# A minibinder for a Paenibacillus larvae acyltransferase

The target is an acyltransferase from Paenibacillus larvae, or possibly one domain of it. The site is a largely hydrophobic surface where a β-strand runs between helices, bordered by loops. The binder has 72 residues and lays its third strand alongside that target strand.

Target sequence: MNGSFNKSQLLSLLESLSGAERVLLVTTRVPKNWQDTVNSHIKEVASEFSNVKVIDWNSASEGKNDYFYNDGVHLKPEGCKYYVPLLIDVLKE

Starting binder: QEELEVEFFYFDAATGRLEFFTNLSPDRSDKPSPPLHKEIIELLLKPRVPDVVIIEPSGGNFYIYWRRRLKR

Predicted structure:
């Protein structure tokens, strides 16, 4: 099963990054029933750290199936051009 | 002028292990690696970008890009 997620390991990672000025944590987008649980955990863990901002790629990519290869996970070049500006926009804020 | 460092890691969320990539290349993929890898690196090398860590999920694990300004 792909997408195994250990909430405590992500929490420990973010704790080790508490000295970083800014952490951008991107949500996952996969055609799996565990996607929403993982994204909920990402948002929950991120909310505990004032230097972490969530980039909600899952919401931004909703309905854009054509941007993904047939596995529904890997992003085509066209989709990558949609993804990077989300990062740029946040870094400009 | 300040020197910038950009580091690229893979984080295995099931084990908590980090793997550092010395050449900023994700050689581990058997598919085209994230095609924006170079664009993210180029973004992070710009002098006016604040120090930042970008964490991107990949199949339940994470790619991590860490930009920081080195003090000399």

Every structure and every effect on binding described here is a computational prediction, not a measurement. Each step mutates the current lead, initially the starting binder, and is compared with it.

## The central strand and its neighbours

Step 1. Binder Ile55, in strand 3, rests against target Val23 and Leu25 and shares backbone hydrogen bonds with Leu24 and Val26. Binder Ile64 touches target Leu13. What does I55F + I64A do?

Result: The variant is expected to be a far weaker binder and cannot be placed reliably on the target. The ring may crowd the paired strands, or alanine may leave a gap.

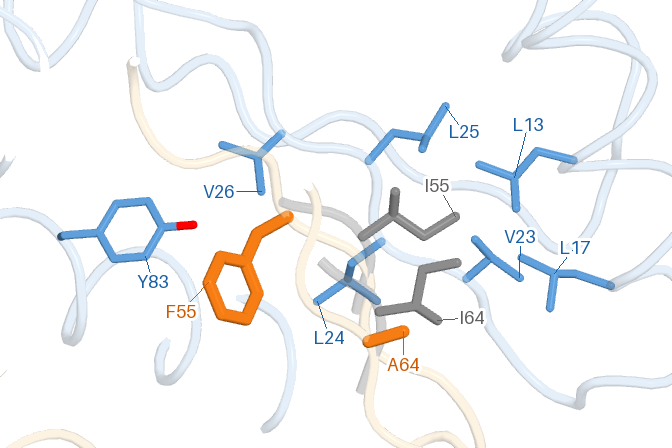
I55F + I64A near target Leu13, Val23 and Leu25, with old side chains gray, new ones orange and target residues blue. The close-ups each come from a single predicted structure, whose polar contacts are dashed; the discussion ignores those that don't recur across predictions.

Step 2. Binder Ala14, in a loop, grazes target Asn6 and Gln9, while Ile55 lies on Val23 and Leu25. How does A14L + I55R fare?

Result: Predicted binding is greatly reduced, again without a dependable model of the complex. Burying arginine's charge among hydrophobic side chains is the likely cost.

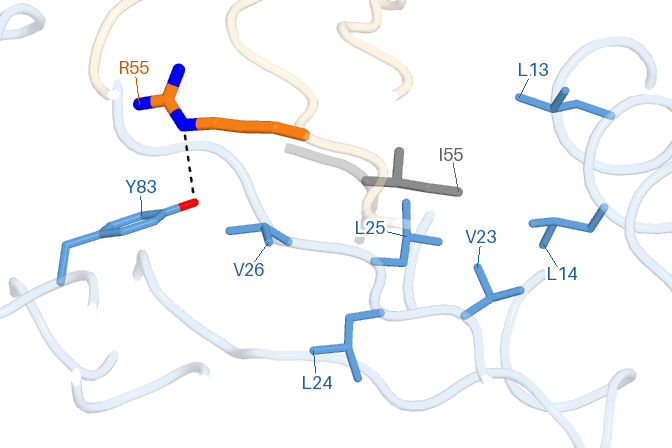
I55R beside target Leu13, Val23 and Leu25.

Step 3. Binder Glu56, in strand 3, touches and hydrogen-bonds to target Tyr83, and Ala14 skims Asn6 and Gln9. What follows from A14L + E56V?

Result: The pair is expected to enhance affinity and becomes the current lead. Both new side chains make only light contact, but binder Ala13 gains contact with target Phe5 and a backbone hydrogen bond to Asn6. The loop may sit better, or valine may favor the strand while removing a charge. Leu14's presence here also points to arginine as the problem in step 2.

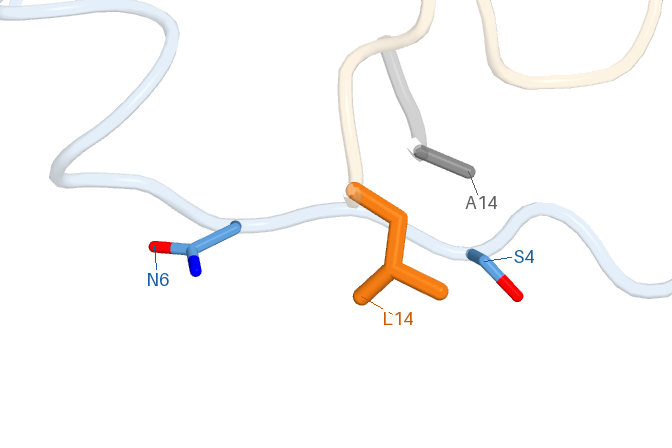
A14L beside target Ser4 and Asn6.

Step 4. Binder Phe62, in strand 4, meets target Phe5, Leu10, Leu25 and Ile42, and Ile55 covers Val23 and Leu25. What about I55M + F62Y?

Result: Predicted binding is essentially unchanged, and the current lead stays. Met55 additionally reaches target Leu13 and Leu14, but Tyr62 loses Phe5 and Ile42, and binder Ala13 loses its new contacts. Gains and losses may cancel.

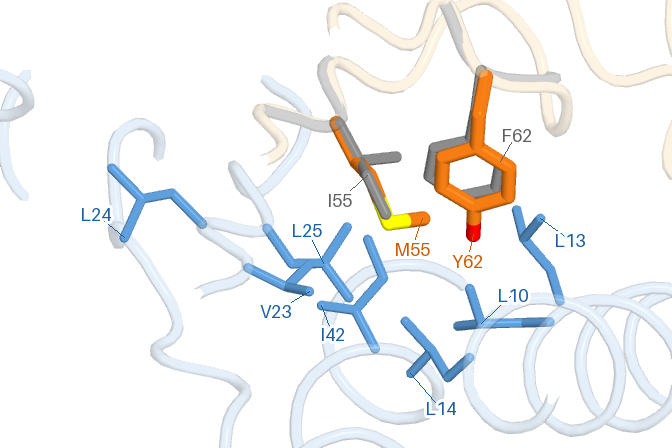
I55M + F62Y among target Leu10, Leu13, Leu14, Leu25 and Ile42.

Step 5. Binder Leu36, in the helix, sits against target Leu75, Cys80 and Tyr83, and Ile55 against Val23 and Leu25. How does L36F + I55V compare?

Result: This is expected to be a weaker binder. Phe36 trades Cys80 for target Trp57, while Val55 keeps its backbone bonds but loses Val23. Valine may underfill its space, or the ring may shift the helix.

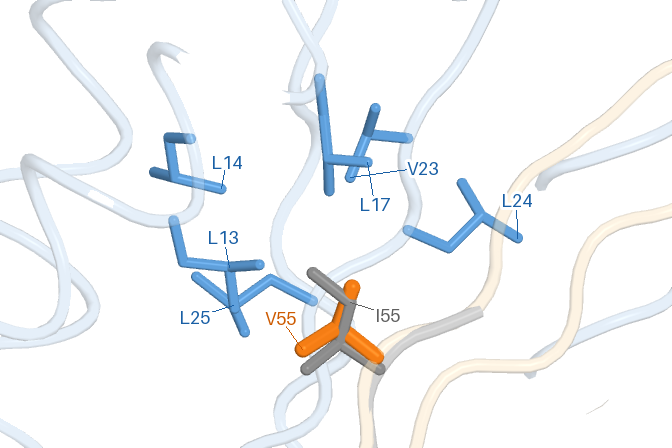
I55V beside target Val23, Leu24 and Leu25.

## The flanking strands and loops

Step 6. Binder Phe11, in strand 1, lies on target Gln9 and Leu13, and Gly16, in strand 2, brushes Gln9. What does F11L + G16M do?

Result: Predicted binding is reduced. Met16 takes up contact with Gln9 as Leu11 gives it up, and binder Ala13 exchanges its Phe5 and Asn6 contacts for a hydrogen bond to Gln9. Leucine may cover this target helix less well than a ring.

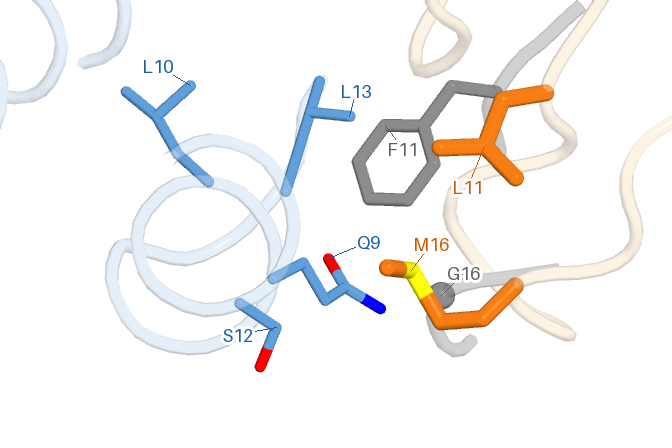
F11L + G16M beside target Gln9, Ser12 and Leu13.

Step 7. Binder Asp51, in a loop, is near the like-charged target Glu21. Binder Val53 touches target Leu17 and Val23 and pairs its backbone with Arg22 and Leu24. What comes of D51K + V53M?

Result: These mutations are expected to reduce affinity sharply. Lys51 only skims Glu21 and Arg22. Met53 keeps the backbone bonds but loses Val23, and binder Trp66 loses Leu17. Poorer hydrophobic fit may outweigh any relief of repulsion, and lysine may itself be repelled by Arg22.

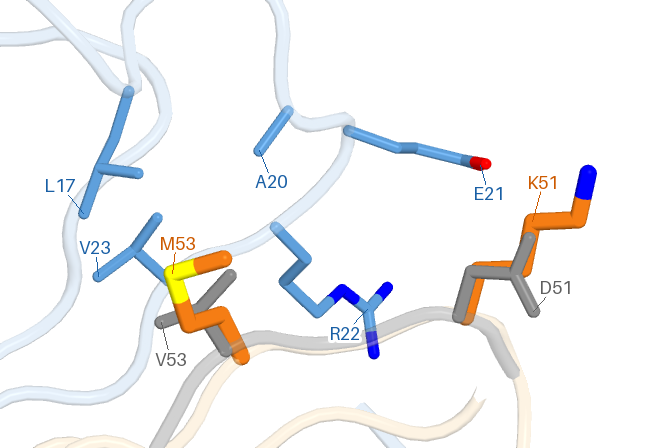
D51K + V53M near target Leu17, Glu21, Arg22 and Val23.

Step 8. Binder Ala13 contacts target Phe5 and hydrogen-bonds to the Asn6 backbone, while binder Glu39, in the helix, rests on target Val84. How does A13P + E39M fare?

Result: Predicted binding is improved, and this becomes the current lead. Pro13 gives up the Asn6 bond but touches Phe5 and Gln9, and Met39 spans Cys80 and Val84. Binder Phe11 moves from Gln9 to Phe5, and the backbones of binder Ser29 and Lys31 hydrogen-bond to target His74. Proline may stiffen the loop, and methionine plausibly suits a nonpolar patch better than glutamate; their shares cannot be separated.

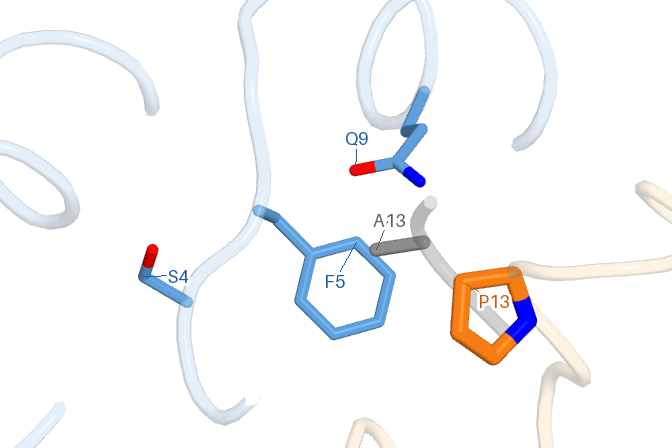
A13P beside target Ser4, Phe5 and Gln9.

Step 9. Binder Phe11 now touches target Phe5 and Leu13, and Asp51 remains near Glu21. What is the effect of F11M + D51A?

Result: The variant is expected to be a weaker binder. Met11 keeps both partners and Ala51 removes the repulsion, yet binder Pro13 loses Phe5, Leu36 loses Leu75 and Ile55 loses Leu17. A flexible chain may brace the interface less well than a ring.

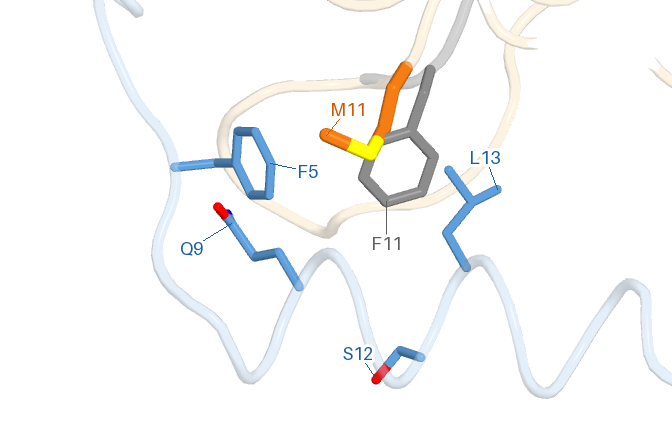
F11M beside target Phe5, Gln9 and Leu13.

## The helix and the sheet facing the target

Step 10. Binder Leu36 lies against target Leu75, Cys80 and Tyr83, and binder Pro57 against Val26 and Thr28. What does L36Y + P57I do?

Result: Predicted binding is greatly reduced, although Tyr36 hydrogen-bonds to target Trp57 and the Val73 backbone. It loses Cys80, while Ile57 leaves Val26 for Ile42 and makes a backbone hydrogen bond to Thr28. Binder Phe11, Pro13 and Ser29 also lose contacts, suggesting that the new bonds come at the expense of overall fit.

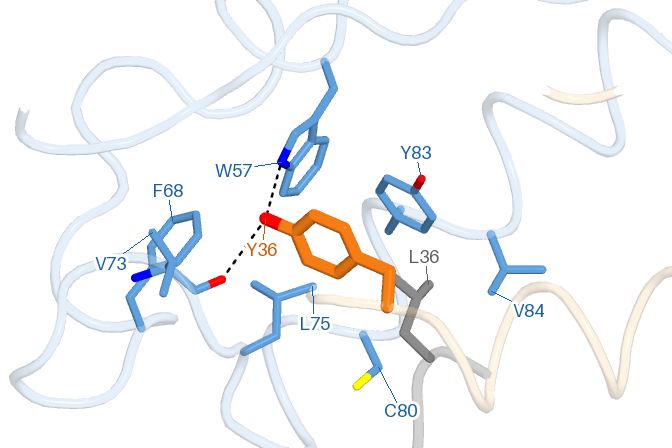
L36Y among target Trp57, Val73, Leu75, Cys80 and Tyr83.

Step 11. Binder Ser33, in a loop, touches target His74 and hydrogen-bonds to the Leu75 backbone. Binder Leu43, in the helix, meets target Leu87, Ile88 and Leu91. How does S33T + L43V compare?

Result: The pair is expected to reduce affinity. Thr33 loses the hydrogen bond, and Val43, probably too short to span the patch, retains only Ile88. Either loss could be responsible.

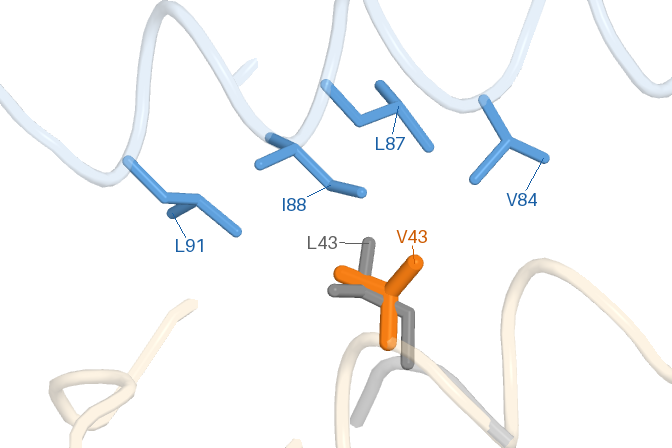
L43V facing target Leu87, Ile88 and Leu91.

Step 12. Binder Gly16 grazes target Ser12, and Ile55 now contacts target Leu13, Leu17, Val23 and Leu25. What about G16T + I55L?

Result: This is expected to be a much weaker binder. Leu55 keeps all of isoleucine's partners, and Thr16 has no consistent one. Binder Phe11, Ser33 and Leu36 lose contacts with Phe5, His74 and Leu75, respectively. The local contacts do not explain so large a drop.

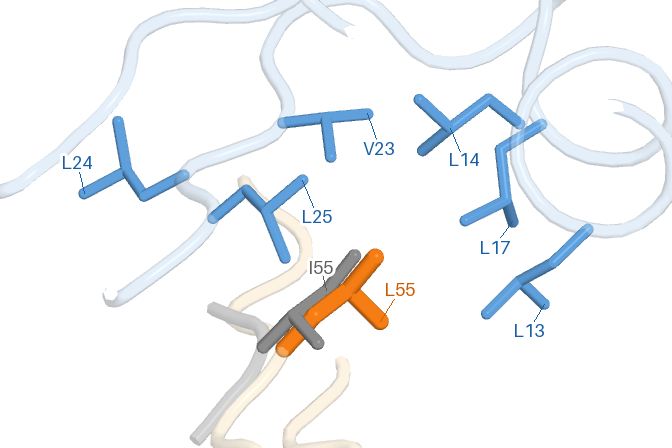
I55L among target Leu13, Leu17, Val23 and Leu25.

Step 13. Binder Met39 covers target Cys80 and Val84, while Gly16 lightly meets Ser12. What follows from G16L + M39F?

Result: Predicted binding is about the same, so the current lead stays. Phe39 keeps methionine's partners, and Leu16 contacts target Gln9 and Ser12. Both positions seem to have room for larger hydrophobic groups, with no net benefit.

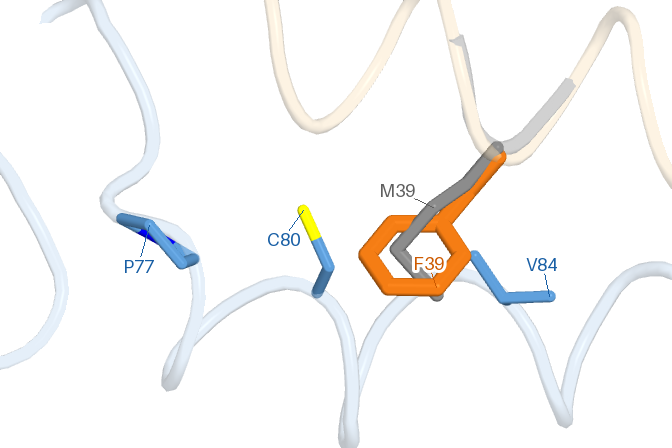
M39F beside target Pro77, Cys80 and Val84.

Step 14. Binder Pro35, in the helix, sits on target Pro77 and Cys80, and Ser58, in strand 3, skims Val73 and His74. How does P35G + S58P fare?

Result: The mutations are expected to reduce affinity substantially. Gly35 keeps only a faint contact with Cys80, Pro58 merely brushes Thr28, Val30 and Val73, and binder Ser29 loses its His74 bond. Glycine may loosen the helix, and proline may distort the strand.

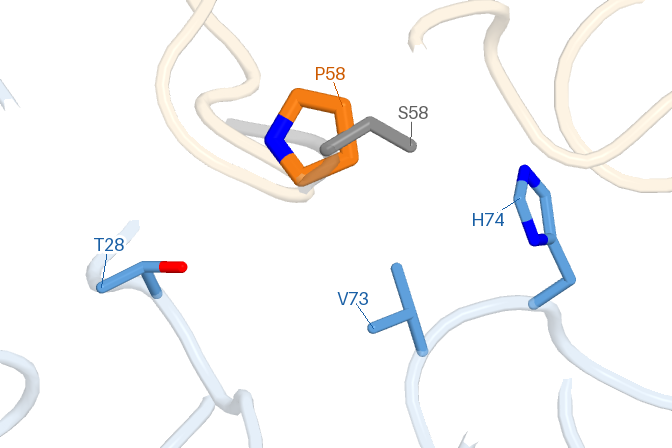
S58P near target Thr28, Val73 and His74.

## The paired strands and their margins

Step 15. Binder Val52, in strand 3, touches target Arg22, Leu24 and Leu91, and Met39 touches Cys80 and Val84. What does M39F + V52Q do?

Result: Predicted binding is greatly reduced. Phe39 again keeps its partners, but Gln52 retains only Arg22, and binder Pro50 loses Leu91. Since M39F is tolerated in step 13, the likelier cause is polar glutamine at a position that faces leucines.

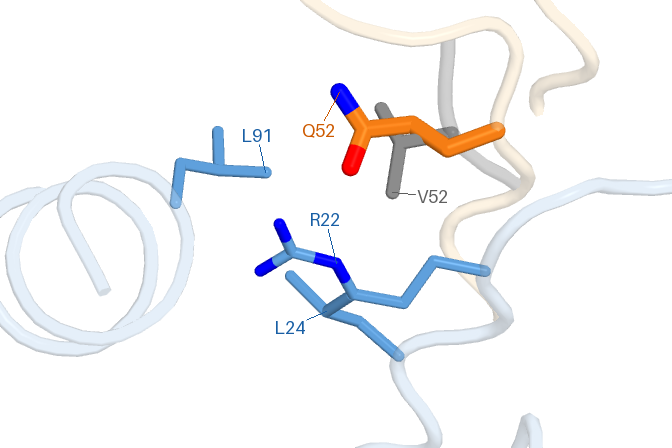
V52Q beside target Arg22, Leu24 and Leu91.

Step 16. Binder Ile54, in strand 3, contacts target Leu24 and Leu87, while Phe62 meets target Phe5, Leu10, Leu13 and Ile42. What comes of I54D + F62M?

Result: The variant is expected to be a far weaker binder, and its position on the target is uncertain. Aspartate would put a charge against leucines and is a poor strand former, though losing the ring may also matter.

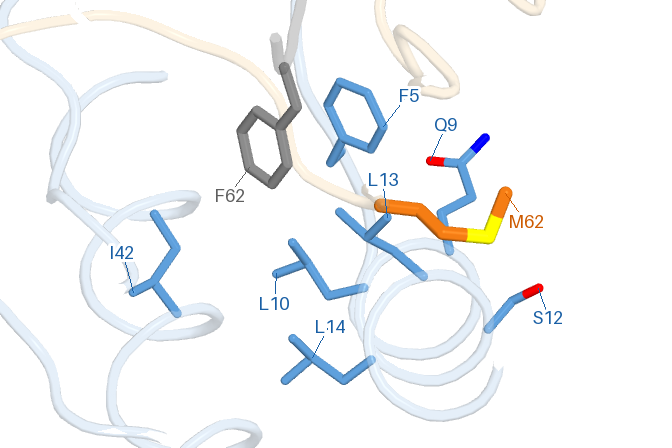
F62M, laid onto the earlier design's pose, near target Phe5, Leu10, Leu13 and Ile42.

Step 17. Binder Phe11 lies on target Phe5 and Leu13, and Leu36 on Leu75, Cys80 and Tyr83. How does F11P + L36F compare?

Result: Predicted binding is sharply reduced. Phe36 keeps leucine's partners, but Pro11 makes no lasting contact, binder Pro13 loses Phe5, and the Ser29 and Lys31 bonds to target His74 disappear. Proline probably disrupts strand 1, although Phe36 may contribute.

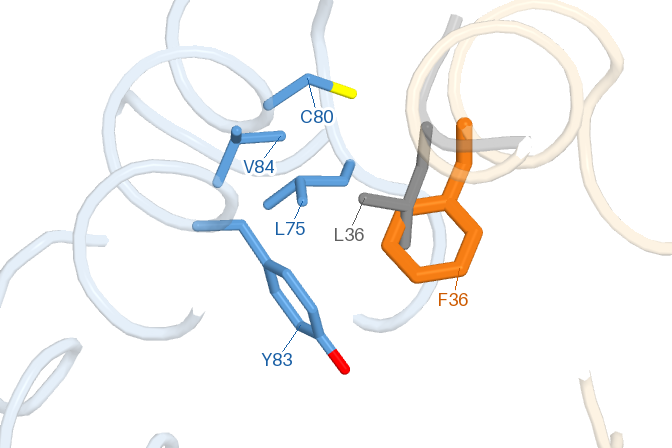
L36F among target Leu75, Cys80, Tyr83 and Val84.

## The whole interface

The best design is the lead from step 8, carrying A13P + A14L + E39M + E56V. It is expected to be a much stronger binder than the starting design, and its interface is modelled with confidence.

Final binder: QEELEVEFFYFDPLTGRLEFFTNLSPDRSDKPSPPLHKMIIELLLKPRVPDVVIIVPSGGNFYIYWRRRLKR

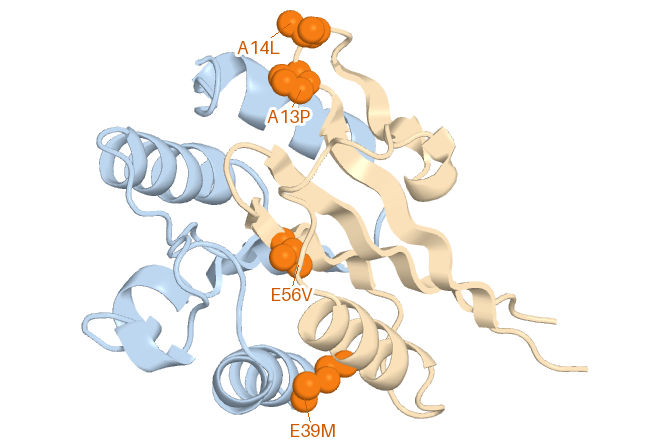
The final complex, with the target pale blue, the binder pale orange and side chains that differ from the start as orange spheres.

The predictions favor a binder strand that pairs with the backbone of target Arg22, Leu24 and Val26 and carries β-branched hydrophobic side chains: Val52, Val53, Ile54 and Ile55. Methionine appears tolerable at 55. On one side, they favor aromatic rings at binder 11 and 62 against target Phe5 and Leu13, with Pro13 nearby and Ile64 and Trp66 covering Leu13 and Leu17.

On the other side, they favor binder Pro35, Leu36, methionine or phenylalanine at 39, and Leu43 along the target surface from Leu75 to Leu91. Binder Ser29, Lys31 and Ser33 add hydrogen bonds to target His74 and Leu75.

Because the mutations come in pairs, individual blame is inferred. Still, the predictions argue against polar or charged side chains at binder 52, 54 and 55, rings at 36, shorter side chains at 35, 43 and 55, and new prolines in strands. Neither variant that removes the charge at binder 51, near target Glu21, improves predicted binding.